The starting design is an antibody Fv directed at a Cro/CI family transcriptional regulator from Shewanella.

Target sequence: MKTQDAINHFGGDDKAGRKTLAQTLHISQASVSQWGENVPRLQALLLEKITNGALKANDPLLVQLQLNHAA

Starting design: VH: QVQLVESGPEMRKPGESLKISCKTSGYTFTNAYIAWVRQLPGKGLQWMGIIEPLDSEIRYHPSVQGHVTMSTDSSLTTAYLQWSSLKASDTGIYYCARYDRNSNSDDDWSSWGQGTLVTVSS VL: DIQLTQSPDSLAVSLGERATINCKSSQSLAGDPVLFLLMAWYQHKSGQPPKLLFFWVSIRQSGVSDRFSGSGSGTDFTLTIDNLQAEDVALYYCQHFSYGSLNFGQGTKLEIK

The two are predicted to dock like this:
Amino acid sequence: MKTQDAINHFGGDDKAGRKTLAQTLHISQASVSQWGENVPRLQALLLEKITNGALKANDPLLVQLQLNHAA
Amino acid sequence: QVQLVESGPEMRKPGESLKISCKTSGYTFTNAYIAWVRQLPGKGLQWMGIIEPLDSEIRYHPSVQGHVTMSTDSSLTTAYLQWSSLKASDTGIYYCARYDRNSNSDDDWSSWGQGTLVTVSS
Amino acid sequence: DIQLTQSPDSLAVSLGERATINCKSSQSLAGDPVLFLLMAWYQHKSGQPPKLLFFWVSIRQSGVSDRFSGSGSGTDFTLTIDNLQAEDVALYYCQHFSYGSLNFGQGTKLEIK
Repeated sequence: MKTQDAINHFGGDDKAGRKTLAQTLHISQASVSQWGENVPRLQALLLEKITNGALKANDPLLVQLQLNHAA
Repeated sequence: QVQLVESGPEMRKPGESLKISCKTSGYTFTNAYIAWVRQLPGKGLQWMGIIEPLDSEIRYHPSVQGHVTMSTDSSLTTAYLQWSSLKASDTGIYYCARYDRNSNSDDDWSSWGQGTLVTVSS
Repeated sequence: DIQLTQSPDSLAVSLGERATINCKSSQSLAGDPVLFLLMAWYQHKSGQPPKLLFFWVSIRQSGVSDRFSGSGSGTDFTLTIDNLQAEDVALYYCQHFSYGSLNFGQGTKLEIK
């Protein structure tokens, strides 16, 4: 998963996208700003699950994740 | 390999100062939170605070707010826990732990130091 | 500020039987799928650091026996140990982690009956 694709998914500009990513993942904006070209593995897994596959992690660990059954 | 190596056991009297350390290795120090967790005699595990080395943001558990100071030195990849004035009730085991929700490392959710025994008695 | 209540406080189980430990959060984690996932389980033996068993509710840490399982729904989280062995005697803690707080349950003491 490309970091820029995740940023674009969550915001209109890069600053807003990083802020929303940090809030959604419950991490600091500093942590998001540290990401390289690719989203870190565990964050990519969370993003695939919470976006219902709109962002792809392509990681076999995905099948072991339990999400709460919120609508 | 991720390792957290804590400083050795300490014996002190009430009112004395103390600074204990947690030397980390095997990961990028700014990629993870450092937490301090204690076990007082006859008690369970209790978190004391969380520090993010990346921006030096600190959050203390209310029970230790104002009593301890947490800090880091990124050049030494080391976290510190410090008392300006120890109490007998501070006697216990103090663990440092690394929590990596950013997971630039695929293998570790959390990693723990071996613990530092702190004994405070007259 | 999420408080965790474990049940039971102590448990005695015969060798080869199943031990079940429950953890209940003080607040519903429904509606935030990331907060729900931030639940972990630890085994703590005297003289050793806590050992991570599970993170994200159900993901087994490397080196943890498949006799252990973790699950959760809503506010309720469960650690199960099948075919109990003598080496499983320990304190067990649930733990919820967010970057702003790190709360443990009060612990459950597991003993051989």

All structures and outcomes here are computed predictions, with no affinity measurements behind them. H: and L: mark the binder's heavy and light chains, unprefixed residues are the target's, and numbering is sequential along each chain.

The heavy chain hydrogen bonds to the target's Leu25 to Gln34 stretch and to Gln43. CDR-L1 lies against His26 and Ile50, while CDR-L2 meets Gln64 and a hydrophobic patch of Leu42, Leu45, Leu46 and Leu65.

## Round 1: L:Trp56

Leucine in place of L:Trp56 is expected to enhance affinity greatly. Tryptophan spans the leucine patch, whereas the new side chain rests only against Leu65. The smaller hydrophobic group may let the Fv settle better, and the H:Arg101 side chain now bonds to Gln43. The swap is carried forward.

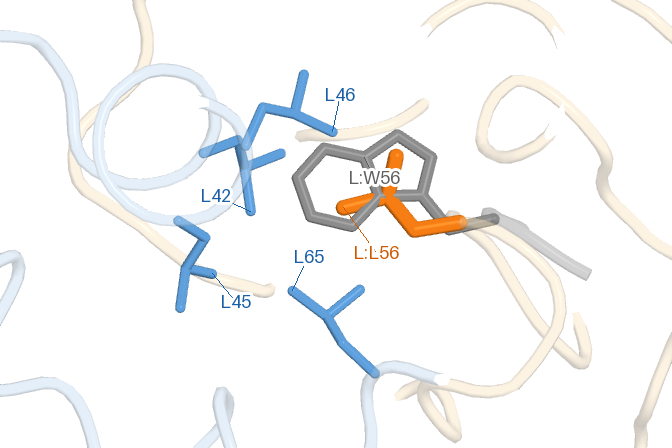
Leucine (orange, new) in place of L:Trp56 (gray, old), with target Leu42, Leu45, Leu46 and Leu65 (blue). In every panel, a dashed line is a polar contact in that particular model; the description keeps to bonds found in a majority of the models.

## Round 2: L:Ile59

Proline in place of L:Ile59 comes out behind the best design so far in the prediction. This CDR-L2 residue keeps Leu61 but trades Gln64 for Leu65, and the neighboring L:Arg60 loses its backbone hydrogen bond to Gln64. Proline's rigid ring may distort the loop.

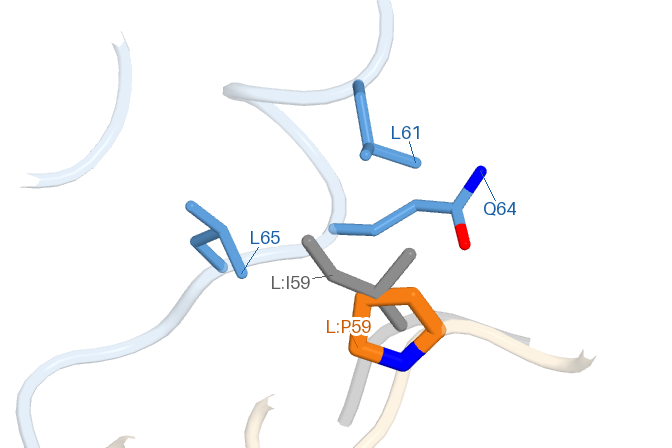
Proline in place of L:Ile59, with target Leu61, Gln64 and Leu65.

## Round 3: H:Arg101

Tyrosine in place of H:Arg101 leaves predicted affinity about level and is not kept. At this CDR-H3 position, tyrosine preserves the bond to the Leu25 backbone and the packing against Ile27 and Gln43. It adds Leu46 but gives up the side-chain bond to Gln43. A positive charge seems dispensable here.

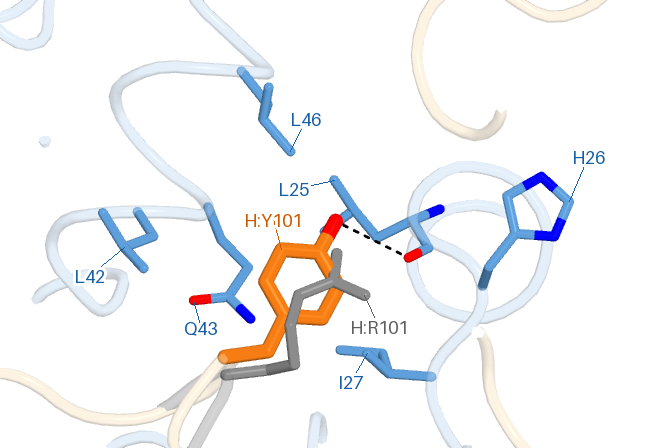
Tyrosine in place of H:Arg101, with target Leu25, Ile27, Gln43 and Leu46.

## Round 4: H:Glu52, H:Ser105, L:Leu56

With aspartate in place of H:Glu52, tyrosine in place of H:Ser105 and tryptophan in place of L:Leu56, the design is expected to be a much weaker binder. Aspartate still bonds to Ser28, tyrosine lies against Arg41 and Leu61, and tryptophan regains Leu42 and Leu46, while H:Thr30 releases Gln34. Round 1 makes tryptophan a likely contributor, though the other swaps may share the cost.

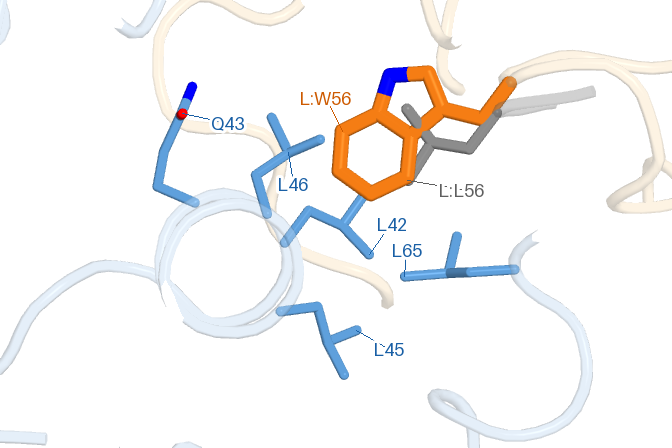
Tryptophan in place of L:Leu56, with target Leu42, Leu45, Leu46 and Leu65.

## Round 5: H:Ser103, L:Asp32, L:Phe36

Asparagine in place of H:Ser103, glycine in place of L:Asp32 and leucine in place of L:Phe36 are together expected to reduce affinity. The asparagine backbone bonds to Leu42 instead of Arg41. In CDR-L1, glycine loses the hold on His26 and leucine only grazes Asn68, where phenylalanine rested. Their individual effects cannot be separated.

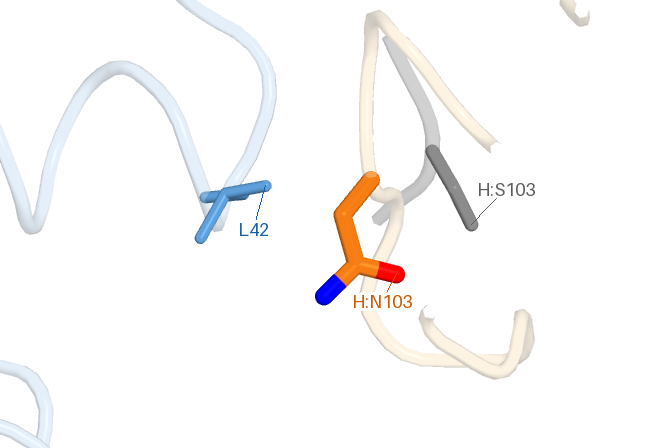
Asparagine in place of H:Ser103, with target Leu42.

## Round 6: L:Ser58

Alanine in place of L:Ser58 comes out behind in the prediction. Serine hydrogen bonds to the Gln64 backbone, which alanine's methyl group cannot do. A new contact with Asn68 apparently fails to replace this CDR-L2 anchor.

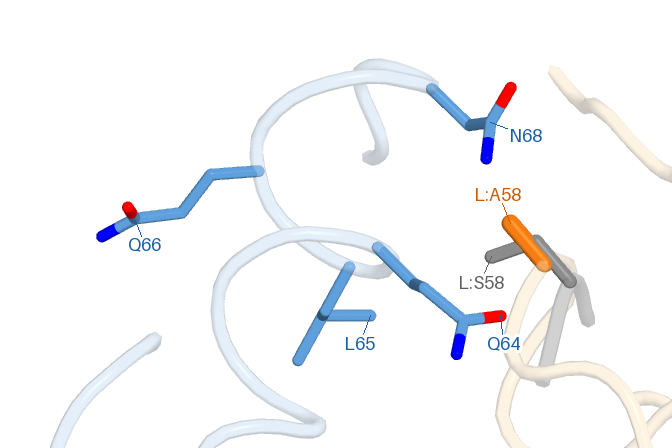
Alanine in place of L:Ser58, with target Gln64 and Asn68.

## Round 7: L:Ile59

Serine in place of L:Ile59 is expected to reduce affinity sharply. Packing against Leu61 and Gln64 disappears, the Fv shifts, and CDR-H1 loses its bonds to Gln34. A small polar side chain probably leaves this surface too poorly filled to steady the binder.

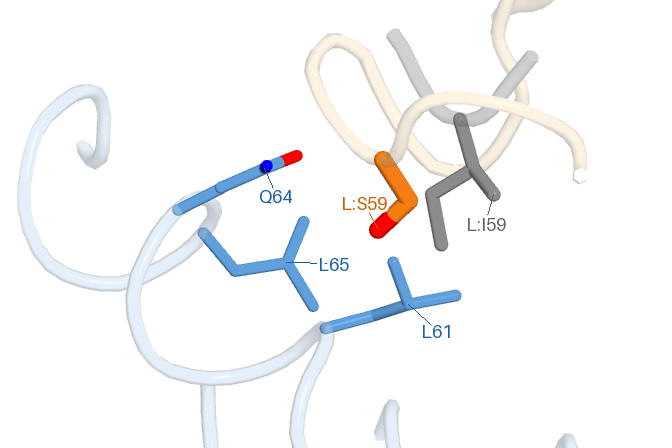
Serine in place of L:Ile59, with target Leu61, Gln64 and Leu65.

## Round 8: H:Glu52, H:Arg101, L:Asp32

Aspartate in place of H:Glu52, valine in place of H:Arg101 and asparagine in place of L:Asp32 come out far behind in the prediction. The Ser28 bond survives. Valine keeps Ile27 and the backbone bond to Gln43 but cannot make arginine's side-chain bonds to Leu25 and Gln43, and asparagine lets go of His26. These losses may compound.

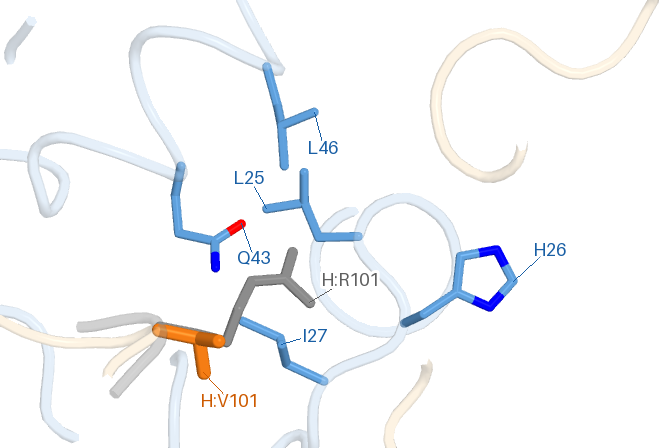
Valine in place of H:Arg101, with target Leu25, Ile27 and Gln43.

## Round 9: L:Leu56

With lysine in place of L:Leu56, the design is expected to be a far weaker binder. Its placement on the target is too uncertain for contacts to be read. Leucine sat against Leu65, and burying a charge in that hydrophobic patch is plausibly costly.

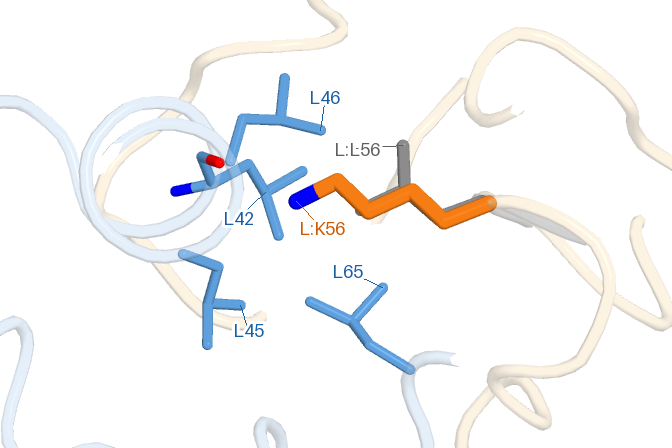
Lysine in place of L:Leu56, overlaid on the earlier design's pose, with target Leu42, Leu45, Leu46 and Leu65.

## Round 10: L:Asp32

Asparagine in place of L:Asp32, now alone, is expected to reduce affinity. Aspartate both bonds to and rests against His26, whereas asparagine merely brushes it. Since the two are similar in size, the carboxylate is probably the better partner for the histidine ring.

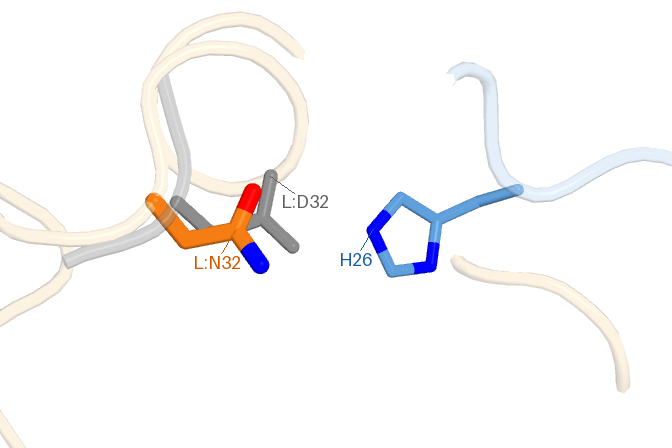
Asparagine in place of L:Asp32, with target His26.

## Round 11: L:Tyr99

Threonine in place of L:Tyr99 comes out about even in the prediction and is not adopted. This CDR-L3 residue exchanges packing against Ser28 for glancing contact with His26 and Ile27, suggesting that the tyrosine's contact contributes little.

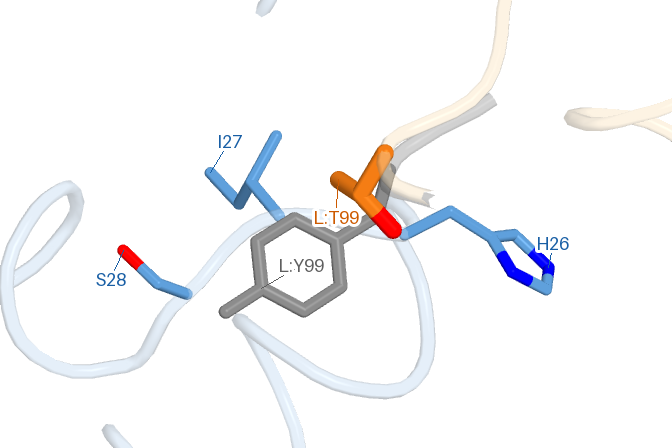
Threonine in place of L:Tyr99, with target His26, Ile27 and Ser28.

## Round 12: H:Asn102, H:Ser105, L:Pro33

Isoleucine in place of H:Asn102, histidine in place of H:Ser105 and phenylalanine in place of L:Pro33 are expected to make a weaker binder. Isoleucine touches Ser31 but forfeits asparagine's hydrogen bonds to Ser31 and Trp35. Histidine finds no lasting partner, and phenylalanine adds Lys49 and His69. The extra packing may not repay the lost polar bonds, including those from CDR-H1 to Gln34, but no swap is isolated.

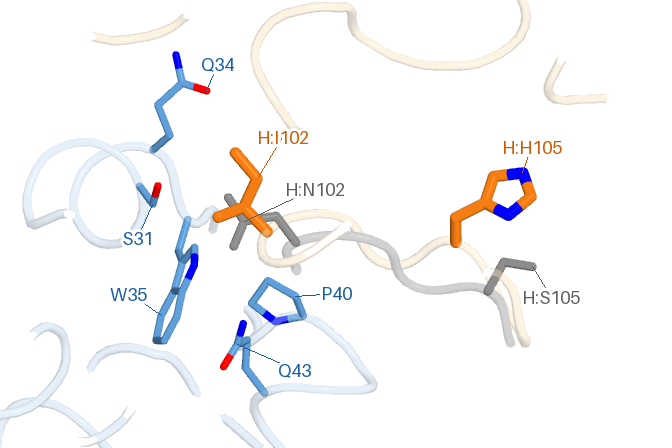
Isoleucine in place of H:Asn102 and histidine in place of H:Ser105, with target Ser31, Gln34, Trp35 and Pro40.

## Round 13: H:Asn104

Proline in place of H:Asn104 leaves expected affinity essentially unchanged and is not retained. The bond to the Arg41 backbone gives way to faint contact with Pro40 and Arg41. Gains elsewhere, such as H:Glu52 bonding to Ser31, may offset the loss.

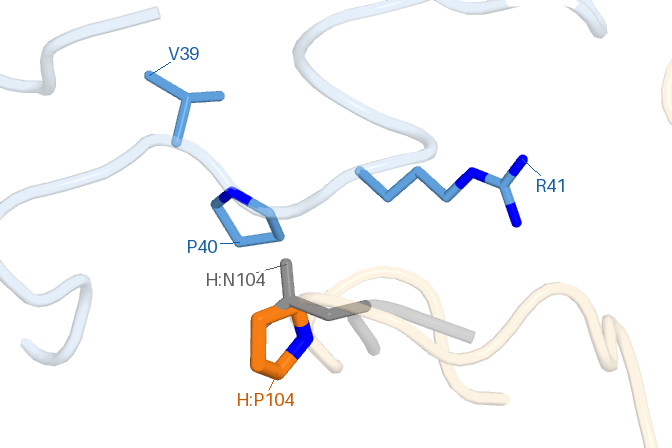
Proline in place of H:Asn104, with target Val39, Pro40 and Arg41.

## Round 14: H:Asp55, H:Asn102, H:Ser103

Asparagine in place of H:Asp55, aspartate in place of H:Asn102 and glutamate in place of H:Ser103 come out ahead in the prediction. In CDR-H2, asparagine leaves Ala30 and skims Ser28. Aspartate keeps the bonds to Ser31 and Trp35 and adds Gln34, while glutamate maintains the backbone pairing with Arg41. An acidic CDR-H3 may suit these hydrogen-bond donors and the nearby arginine, although the credit cannot be divided. All three swaps are carried forward.

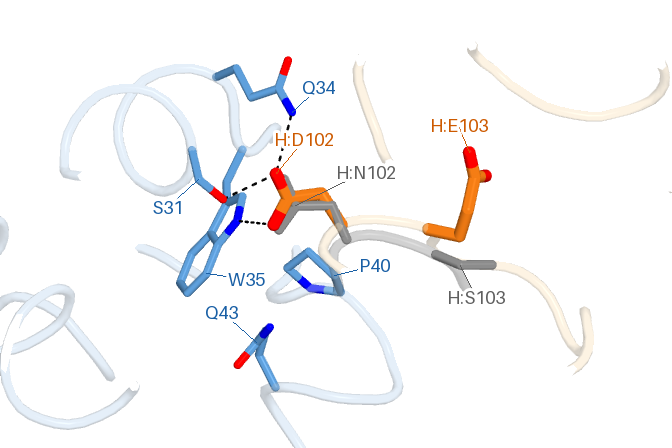
Aspartate in place of H:Asn102 and glutamate in place of H:Ser103, with target Ser31, Gln34, Trp35 and Pro40.

## Round 15: L:Ile59

Leucine in place of L:Ile59 is expected to reduce affinity greatly. Both isomers meet Leu61, Gln64 and Leu65, so the contacts do not explain the drop. Framework L:Gly72 loses a backbone bond to His69, of uncertain importance. Isoleucine's branching near the backbone may fit the loop better.

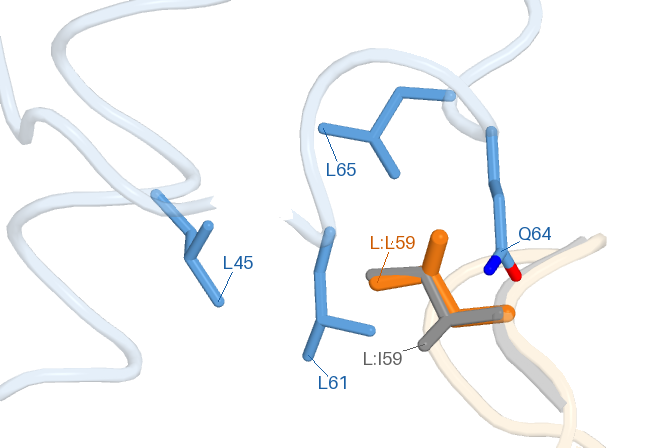
Leucine in place of L:Ile59, with target Leu45, Leu61, Gln64 and Leu65.

## Round 16: L:Tyr99

With phenylalanine in place of L:Tyr99, the design is expected to be a stronger binder, and the swap is kept. Tyrosine by now only grazes His26, and phenylalanine has no persistent target partner, leaving the gain unexplained by contacts. The bond from L:Gly72 to His69 disappears here too, so its loss alone is unlikely to account for round 15.

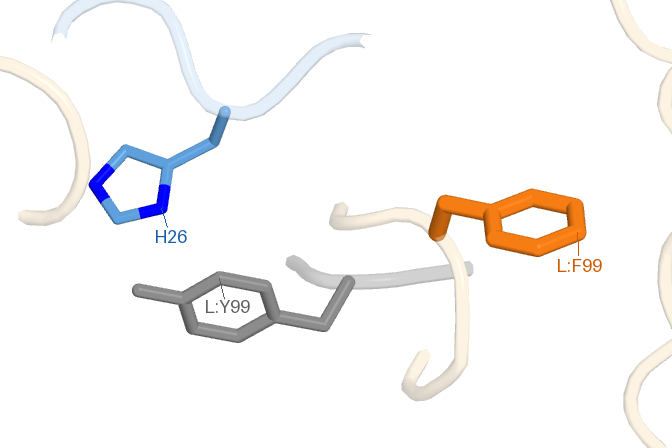
Phenylalanine in place of L:Tyr99, with target His26.

## The resulting design

The round 16 design is the best overall, far ahead of the start in the prediction. It carries L:Leu56, L:Phe99, H:Asn55, H:Asp102 and H:Glu103, and its interface is modelled with confidence.

Final design: VH: QVQLVESGPEMRKPGESLKISCKTSGYTFTNAYIAWVRQLPGKGLQWMGIIEPLNSEIRYHPSVQGHVTMSTDSSLTTAYLQWSSLKASDTGIYYCARYDRDENSDDDWSSWGQGTLVTVSS VL: DIQLTQSPDSLAVSLGERATINCKSSQSLAGDPVLFLLMAWYQHKSGQPPKLLFFLVSIRQSGVSDRFSGSGSGTDFTLTIDNLQAEDVALYYCQHFSFGSLNFGQGTKLEIK

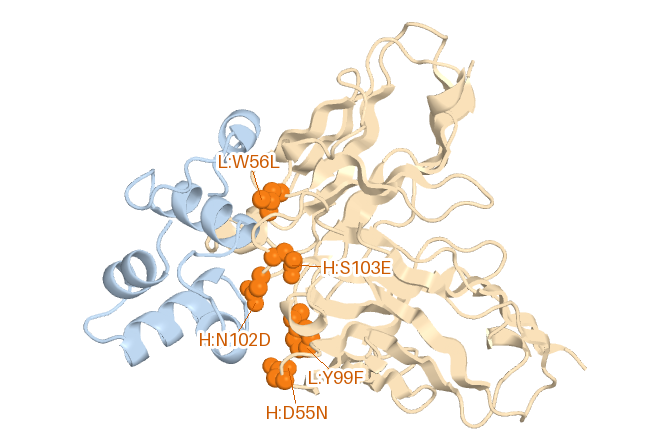
The whole final complex, with the target pale blue, the binder pale orange and side chains that differ from the start as orange spheres.

Along the target's leucine-rich face, the predictions favor a closely fitted CDR-L2: leucine at L:56, isoleucine specifically at L:59, and serine at L:58 to bond to the Gln64 backbone. In CDR-L1 they favor aspartate at L:32 facing His26. Across the polar surface, they favor a long hydrogen-bonding side chain at H:101, either arginine or tyrosine, and aspartate at H:102 facing Ser31, Gln34 and Trp35, tested only together with H:Asn55 and H:Glu103. H:104 and L:99 are more tolerant, with phenylalanine preferred at the latter.

The predictions disfavor tryptophan or lysine at L:56, proline, serine or leucine at L:59, and removing the L:58 hydroxyl or the L:32 carboxylate. Against this target, side-chain shape and well-matched polar partners appear to matter more than added bulk.